# Nanobody substitutions against a Rhabditida cytidine deaminase

Target, cytidine deaminase from Rhabditida: MATTKANLTQFEQELVDKAVGAMEKAYCKYSGFKVGAALVCEDGEIIIGANHENASYGATICAERSAMVTALTKGHRKFKLLAVATELEAPCSPCGICRQYLIEFGDYKVILGSSTSDQIIETTTYGLLPYAFTPKSLDDHEKEAEERNHQEGEKKH

Starting binder, a nanobody: QVQLQESGGGLVQPGGSLRLSCAASGRIFDDYIMSWFRQAPGKEREFVATAYLSFDEAFYADSVQGRFTVSRDNAKNTVYLQMNSLKPEDTAVYYCAIRKDDSSPDDADYWGQGTQVTVSS

In silico complex, binder last:
């Protein structure tokens, strides 16, 4: 949902500011496009990230993934909120690889903001990737396969 | 240097309530958060709740959501954990910790000594 920074809670405004501040840590020699992220873990710890570009573009790590891998290495597995900021006036959405990476750990709020405007998009990981392939998809497959094996074992052929 | 003292633990029946306190002495900055953790015998320490010192925001573990409430009294440098509808699985030593809300990998965490909560019929 589109809104403005003033409509966010004070905590959420601070989180967007932390994401903007994290843009200063970007390594974006090739594009010059800085992205910052601030990730709130279940226990309230805030972990920042910034994009790190590589000469082999496929090796680039997005700000969102930078924050997430740091959090995961610290042992976090549950997340409450993510803010992402760029220098574009209109909020910029995560790329598809990042959307898949983020949704692996469940449904949580995502705030997309800007260092150059007050424009905000509020969404969730599920809102960013509708009909996603998730761990539940694999759990459902395992359950259904077990049910088919049981039914096949009981059937007469 | 920050020193933390928990109090308010004790023995309570299932369904009962307790209020834990964590009093902080020393200099505390706006960007610090207070967290409650707990550890049952033979188990790993787990997160319970977090309050921010400069914001009216709180986070809870799923297992305590709706039953526990954090609050703070900034004038006394004290945070509270109100525990309602207590269950035997809430039995643990409860620790408070204060740390920065920044993503810095240098955790300047300050931990209390812990207070025992026992929920038993």
């Amino acid at each position: 949902m589109a809104t403005t920074k003033a409509n966010l809670t004070q905590f959420e405004q601070e989180l967007v500011d932390k994401a903007v501040g994290a843009m200063e840590k970007a390594y974006c020699k090739y594009s010059g496009f800085k992205v910052g992220a601030a990730l709130v873990c279940e226990d309230g710890e805030i972990i920042i990230g910034a994009n790190h570009e590589n000469a082999s573009y496929g090796a680039t790590i997005c700000a969102e993934r930078s924050a997430m891998v740091t959090a995961l290495t610290k042992g976090h597995r549950k997340f409450k909120l993510l803010a992402v900021a760029t220098e574009l006036e209109a909020p910029c959405s995560p790329c598809g690889i990042c959307r898949q990476y983020l949704i692996e750990f469940g449904d949580y709020k995502v705030i997309l903001g800007s260092s150059t405007s007050d424009q905000i998009i509020e969404t969730t990981t599920y809102g960013l990737l509708p009909y996603a392939f998730t761990p539940k998809s694999l759990d459902d497959h395992e359950k259904e396969a077990e049910e088919r094996n049981h039914q096949e074992g009981e059937k007469k052929h | 240097q920050v020193q933390l003292q928990e109090s308010g633990g004790g023995l309570v029946q299932p369904g009962g309530s307790l209020r834990l306190s964590c009093a902080a002495s020393g200099r505390i900055f706006d960007d610090y958060i207070m967290s409650w953790f707990r550890q049952a015998p033979g188990k790993e320490r787990e997160f319970v709740a977090t309050a921010y010192l400069s914001f009216d925001e709180a986070f809870y573990a799923d297992s305590v959501q709706g039953r526990f409430t954090v609050s703070r009294d900034n004038a006394k440098n004290t945070v509270y954990l109100q525990m309602n509808s207590l269950k035997p699985e809430d039995t643990a030593v409860y620790y408070c910790a204060i740390r920065k809300d920044d993503s810095s990998p240098d955790d300047a965490d300050y931990w209390g000594q812990g207070t025992q909560v026992t929920v038993s019929s």

The site combines a helix bearing the target's Q10, F11, E14 and K18 with an acidic loop, E42 and D43, that leads into a strand running from G44 to I47. The target's V40, K78 and K80 lie alongside. Numbering is sequential along each chain and follows no antibody scheme.

All structures and binding effects here are computed, and none has been tested by experiment. Each candidate is built on and compared with the reference, the best design so far, which is initially the starting binder.

## Contacts around the target's F11 and D43

The first candidate combines Y52->Q in CDR2 with R99->A in CDR3. The binder's Y52 packs on the target's F11 and G44 and hydrogen-bonds to the G44 backbone, while R99 forms salt bridges with the target's D43 and E45. Judged against the reference, the predicted hold is far looser. No reliable pose emerges. Losing either the aromatic ring or the positive charge could be responsible, and neither substitution is kept.

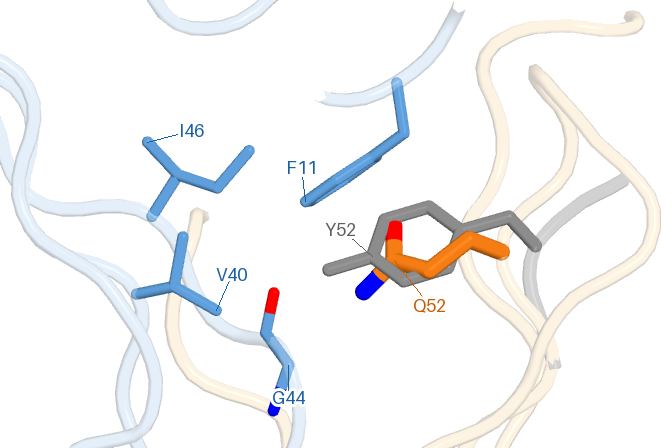
Y52->Q beside the target's F11, V40, G44 and I46, with the old side chain in gray, the new one in orange and target residues in blue. In every panel, a dashed line is a polar contact in that particular model; the description keeps to bonds found in a majority of the models.

Next come F59->W in CDR2 and D106->K in CDR3. The binder's F59 rests on the target's F11, V40, G44 and K80, and D106 has no lasting contact. Grafting the pair onto the reference improves its predicted grip, making this the new reference. W59 keeps those partners and adds a hydrogen bond to the target's E42 backbone. K106 makes no steady contact, though its charge may suit the acidic site from a distance. Elsewhere, the binder's D62 loses both a salt bridge to the target's K78 and an unfavorable approach to E42. The credit cannot be divided between the substitutions.

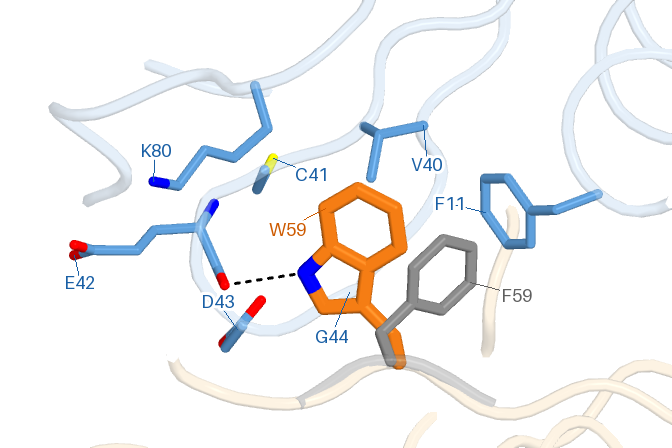
F59->W among the target's F11, V40, E42, G44 and K80.

The following candidate pairs W59->F with D101->A and S103->N in CDR3. In the reference, W59 has the packing and hydrogen bond just described, D101 forms a salt bridge with the target's K18, and S103 hydrogen-bonds to the target's I48 backbone. With all three substitutions, affinity is predicted to increase, and they are carried forward. F59 packs on the target's F11, V40 and K80. A101 and N103 both form backbone hydrogen bonds with the target's I46 and pack on I46 and I47, respectively, and N103 retains the I48 bond. The binder's E57 gains a hydrogen bond to the target's T9. Closer pairing with the strand may outweigh the lost salt bridge, although the starting binder has those I46 bonds too.

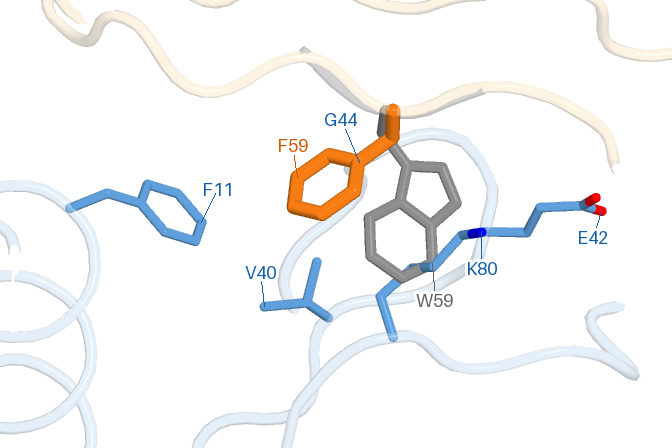
W59->F near the target's F11, V40, E42 and K80.

F59->L alone replaces the ring lying against the target's F11, V40 and K80. Should the binder carry it, affinity is expected to fall sharply, so F59 stays. The model finds no convincing arrangement for the complex. Leucine is hydrophobic, but probably lacks the broad, flat face needed to cover this patch.

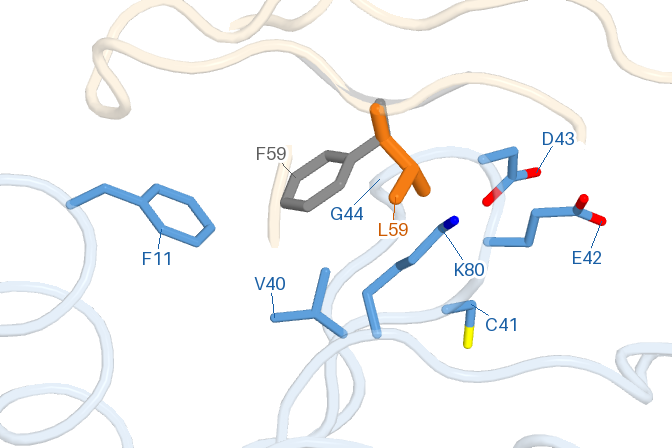
F59->L beside the target's F11, V40, G44 and K80.

## CDR3 and the neighboring CDR2 surface

A101->Y enlarges a binder residue that packs on the target's I46 and pairs with its backbone. The predicted binding outcome, relative to the reference, is a gain, and this candidate becomes the reference. Y101 preserves both interactions and also packs on the target's K18. The ring likely covers the hydrocarbon stretch of the lysine along with the isoleucine, burying surface that alanine cannot reach.

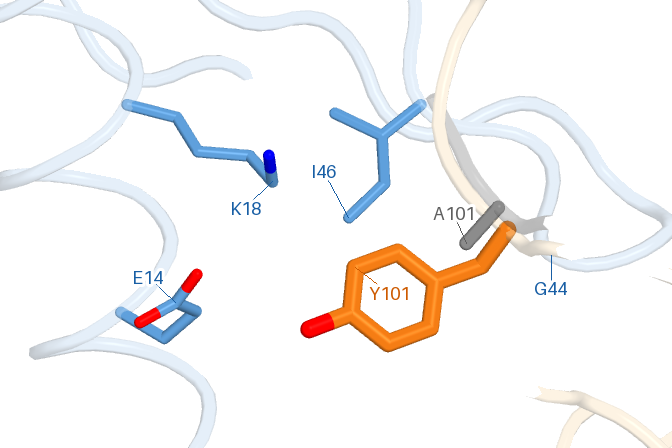
A101->Y near the target's E14, K18 and I46.

F55->Y in CDR2 is tried with R99->W. The binder's F55 lies on the target's Q10, F11 and E14, while R99 forms a salt bridge with D43 and hydrogen-bonds to its backbone. Against the target, the pair makes for a much worse predicted binder and is dropped. Y55 touches the same helix residues, whereas W99 packs on the target's G44 and E45 and gives up both bonds to D43. That lost polar anchor is the likelier cause, though the added hydroxyl at 55 is not tested separately.

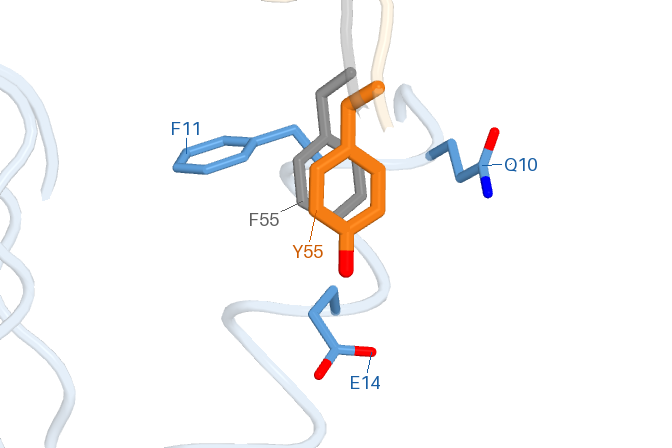
F55->Y against the target's Q10, F11 and E14.

F59->M puts a flexible chain in place of the ring that, in this reference, meets the target's F11, V40, G44 and K80. Compared with the reference, its modeled hold is much looser, and F59 remains. M59 reaches only F11 and G44. The binder's N103 gains a hydrogen bond to the target's I48 backbone, but T50, F55 and E57 lose contacts with the target's D43, Q10 and T9, respectively. As with leucine, hydrophobicity alone seems insufficient, and the ring may help seat the rest of CDR2.

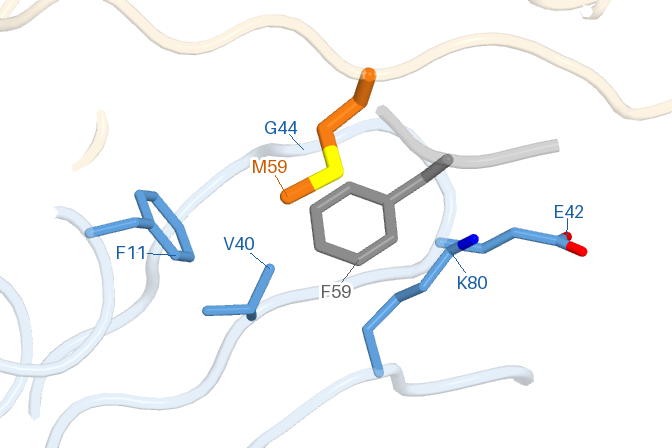
F59->M near the target's F11, V40, G44 and K80.

F55->Y and R99->W return, now with S104->G in CDR3. The binder's F55 and R99 engage the target's helix and D43 as before, and S104 has no steady partner. Adding all three to the reference greatly loosens its predicted grip, so none is adopted. Y55 and W99 sit as they did without the glycine, and G104 only grazes the target's E45. The binder's P105 now packs on the target's D43, but Y101 loses its backbone bond to I46 and E57 its bond to T9. Extra loop flexibility apparently cannot compensate for the other two substitutions.

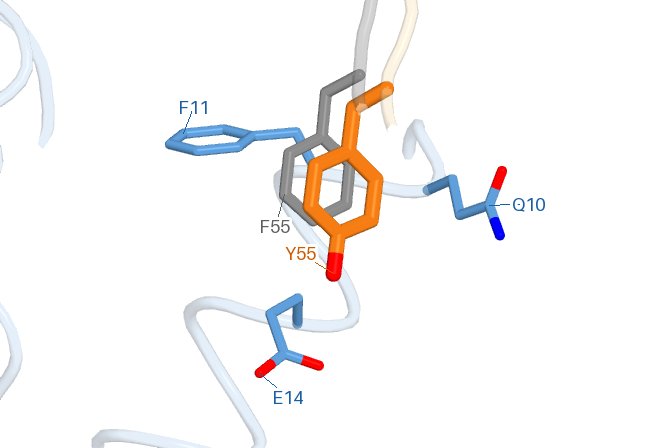
F55->Y beside the target's Q10, F11 and E14.

## CDR2 and CDR1 between helix and strand

Y52->N, F55->L and D102->E are made together. The binder's Y52 spans the target's F11 and G44, F55 covers Q10, F11 and E14, and D102 in CDR3 just brushes K18 and I46. With this combination, affinity is expected to decrease steeply, and the reference stands. There is no dependable pose to inspect. Removing two rings from around the target's F11 seems a likelier cause than lengthening a peripheral acid.

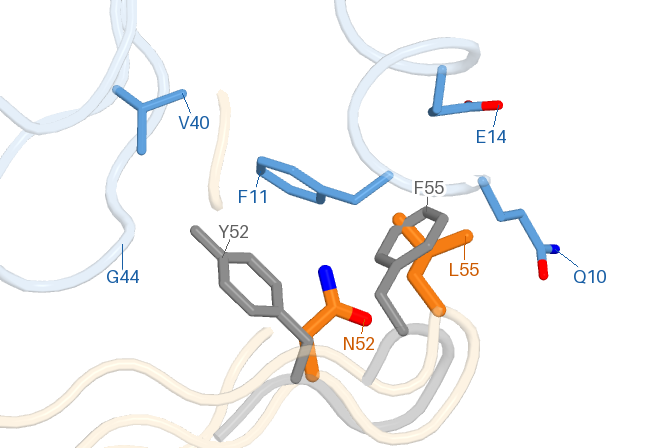
F55->L and Y52->N near the target's Q10, F11, E14 and G44.

Another candidate joins I33->V in CDR1 with Y52->L and K106->G. The binder's I33 and Y52 both pack on the target's G44, Y52 also meets F11 and bonds to the G44 backbone, and K106 has no stable contact. Should the binder carry these, its computed affinity falls a long way, and they are discarded. L52 touches only the target's F11, while V33 and G106 hold no steady contacts. Glycine has no side chain to offer, so shorter binder residues may simply fail to reach G44. The lost charge at 106 could also contribute.

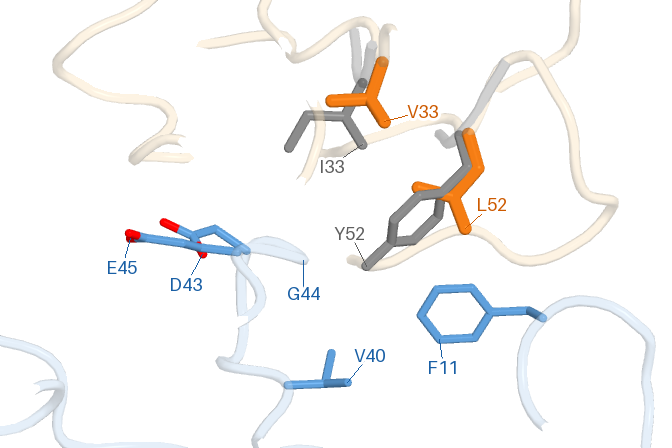
Y52->L and I33->V around the target's F11, D43, G44 and E45.

F55->I alone changes the binder ring lying across the target's Q10, F11 and E14. Set against the reference, the predicted outcome is a loss, though milder than the other losses so far, and F55 is retained. I55 still packs on F11 and E14 but misses Q10, and the binder's E57 loses its hydrogen bond to the target's T9. A branched chain probably covers less of the helix end than a ring does.

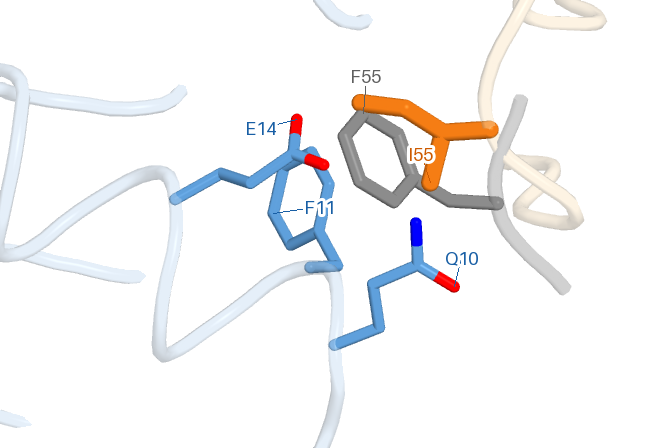
F55->I against the target's Q10, F11 and E14.

T50->I alters a CDR2 residue that packs on the target's D43 and hydrogen-bonds to its backbone. This makes for a far worse binder in the model, so T50 stays. No trustworthy pose results. Isoleucine keeps the branched shape but replaces the hydroxyl with a larger nonpolar group, which plausibly removes the hydrogen bond and crowds the loop.

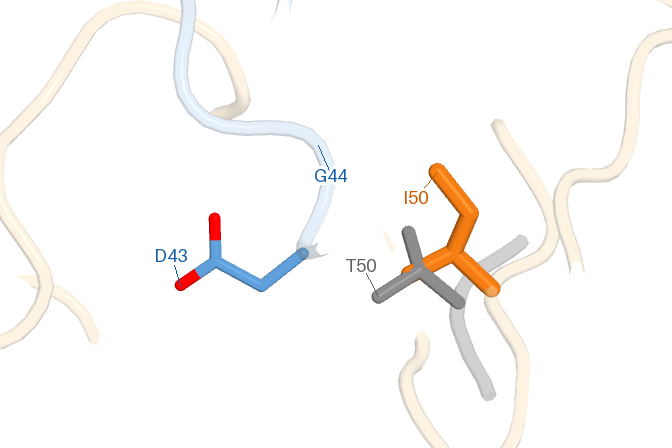
T50->I beside the target's D43 and G44.

I33->K with F59->D places charges where the binder has nonpolar contacts: I33 on the target's G44, and F59 on F11, V40, G44 and K80. Judged against the reference, the predicted hold is far looser, and the pair is set aside. The complex has no well-defined pose. Although the target offers opposite charges nearby, burying charged groups is costly, and either substitution could explain the result.

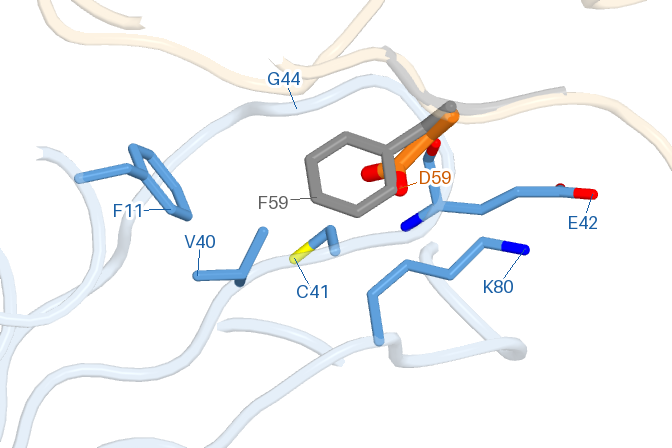
F59->D among the target's F11, V40, E42 and K80.

I33->E changes only the CDR1 residue resting on the target's G44. Grafting it onto the reference is predicted to weaken the grip severely, so I33 remains. Modeling gives no credible placement. The substitution probably sacrifices nonpolar packing while bringing a negative charge close to the target's D43 and E45.

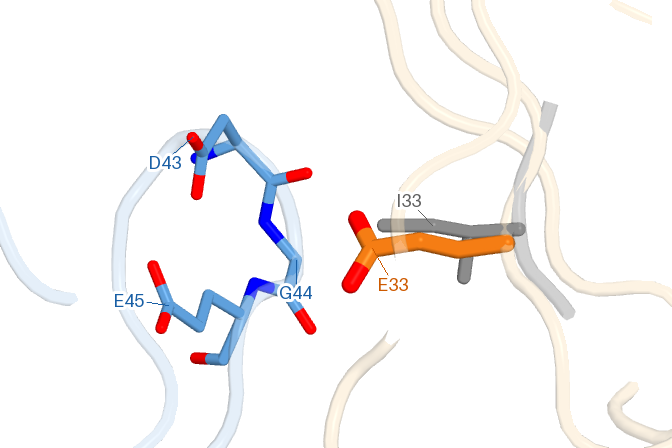
I33->E near the target's D43, G44 and E45.

Y52->T shortens the binder side chain that packs on the target's F11 and G44 and bonds to the G44 backbone. In this event, affinity is expected to drop greatly, and Y52 is kept. T52 makes no persistent contact, and the binder's T50 stops packing on the target's D43 as P105 starts to. Threonine has a hydroxyl but apparently lacks the reach. Tyrosine's combination of ring and distant hydroxyl is also missing from the glutamine, asparagine and leucine candidates.

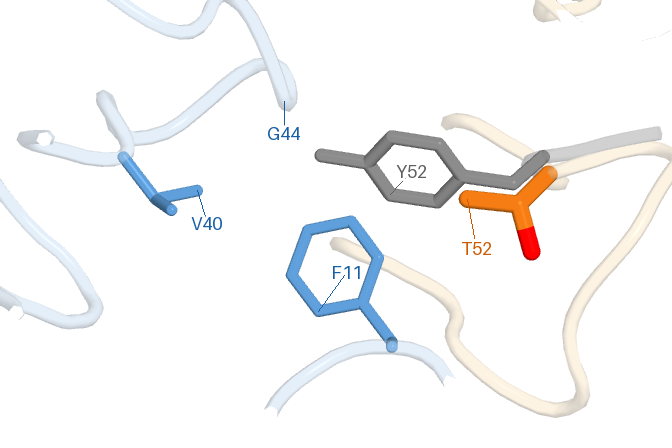
Y52->T beside the target's F11, V40 and G44.

## The helix end and the acidic loop

F55->L, E57->L and D102->L introduce leucines in CDR2 and CDR3. The binder's F55 covers the target's Q10, F11 and E14, E57 bonds to T9 and packs on F11, and D102 lightly touches K18 and I46. Should the binder carry all three, predicted affinity falls heavily, leaving the reference in place. No pose is reliable enough to assign a cause, but added hydrophobicity does not appear to replace a fitted ring and a hydrogen bond.

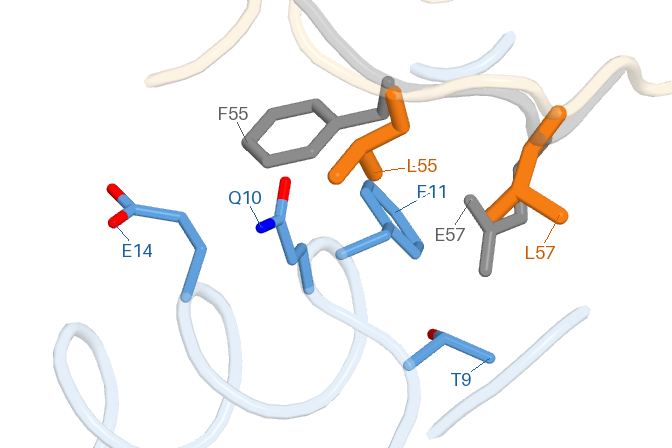
F55->L and E57->L near the target's T9, Q10, F11 and E14.

I33->V, T50->Y and R99->S change the binder's contacts at the loop, where I33 packs on the target's G44 and both T50 and R99 bond to D43. Relative to the reference, the computed outcome is a large loss, and none is carried forward. The model settles on no clear pose. Tyrosine may be too bulky at 50, and serine cannot form arginine's salt bridge, but the effects are not separable.

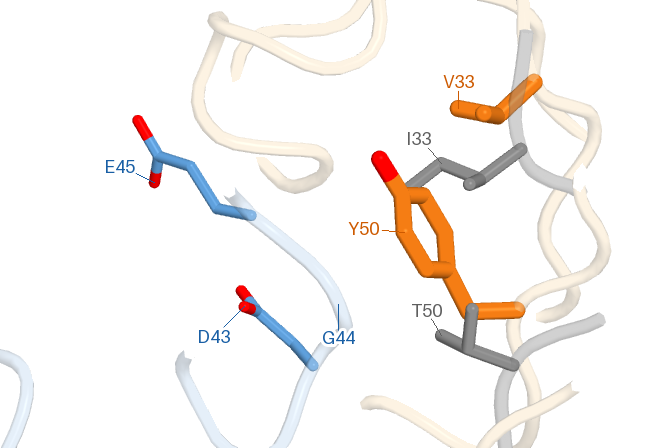
T50->Y and I33->V around the target's D43, G44 and E45.

F59->Y is combined with R99->D. The binder's F59 packs on the target's F11, V40, G44 and K80, and R99 holds D43 by charge and a hydrogen bond. Against the target, this makes for a much poorer predicted binder, and the reference is unchanged. Again, no convincing pose is found. Aspartate at 99 would face the target's D43 with a like charge, which could account for the loss and leaves tyrosine's suitability at 59 unresolved.

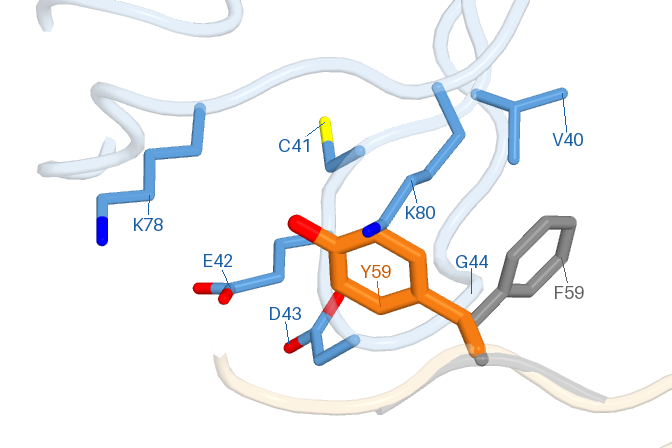
F59->Y near the target's V40, E42, G44 and K80.

## The complete interface

The best design is the reference established by A101->Y. It differs from the start by D101->Y, S103->N and D106->K, and is predicted to bind far better, with moderate confidence in the modeled interface.

Final binder: QVQLQESGGGLVQPGGSLRLSCAASGRIFDDYIMSWFRQAPGKEREFVATAYLSFDEAFYADSVQGRFTVSRDNAKNTVYLQMNSLKPEDTAVYYCAIRKYDNSPKDADYWGQGTQVTVSS

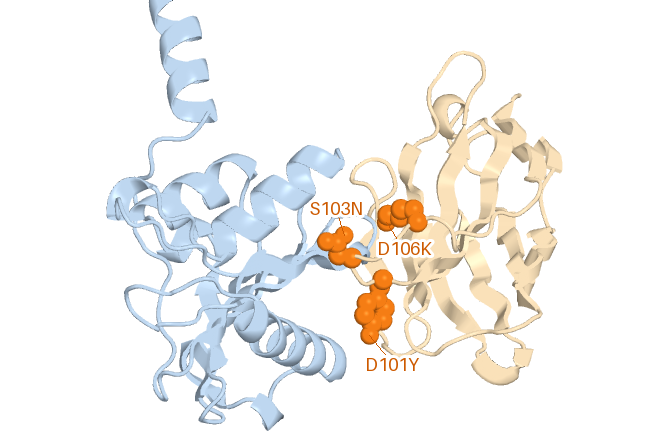
The whole final complex, with the target in pale blue, the binder in pale orange and side chains that differ from the start as orange spheres.

The predictions favor aromatic side chains around the target's F11: tyrosine at binder position 52 to reach the G44 backbone, phenylalanine at 55 along the helix, and phenylalanine or possibly tryptophan at 59 over V40 and K80. At the target's acidic loop, they favor a small hydroxyl-bearing residue at binder position 50 and nonpolar isoleucine at 33. Arginine at 99 also appears important, although it is only ever replaced alongside other substitutions.

Along the target's strand, the models favor backbone pairing between I46 and binder positions 101 and 103, with tyrosine at 101 extending onto the target's K18. The binder's N103 and K106 belong to improved candidates, but their individual value is unknown. The changes to avoid, on these predictions, are trading the CDR2 rings for smaller or aliphatic side chains, losing the bonds to the target's D43, and placing negative charge against its acidic loop.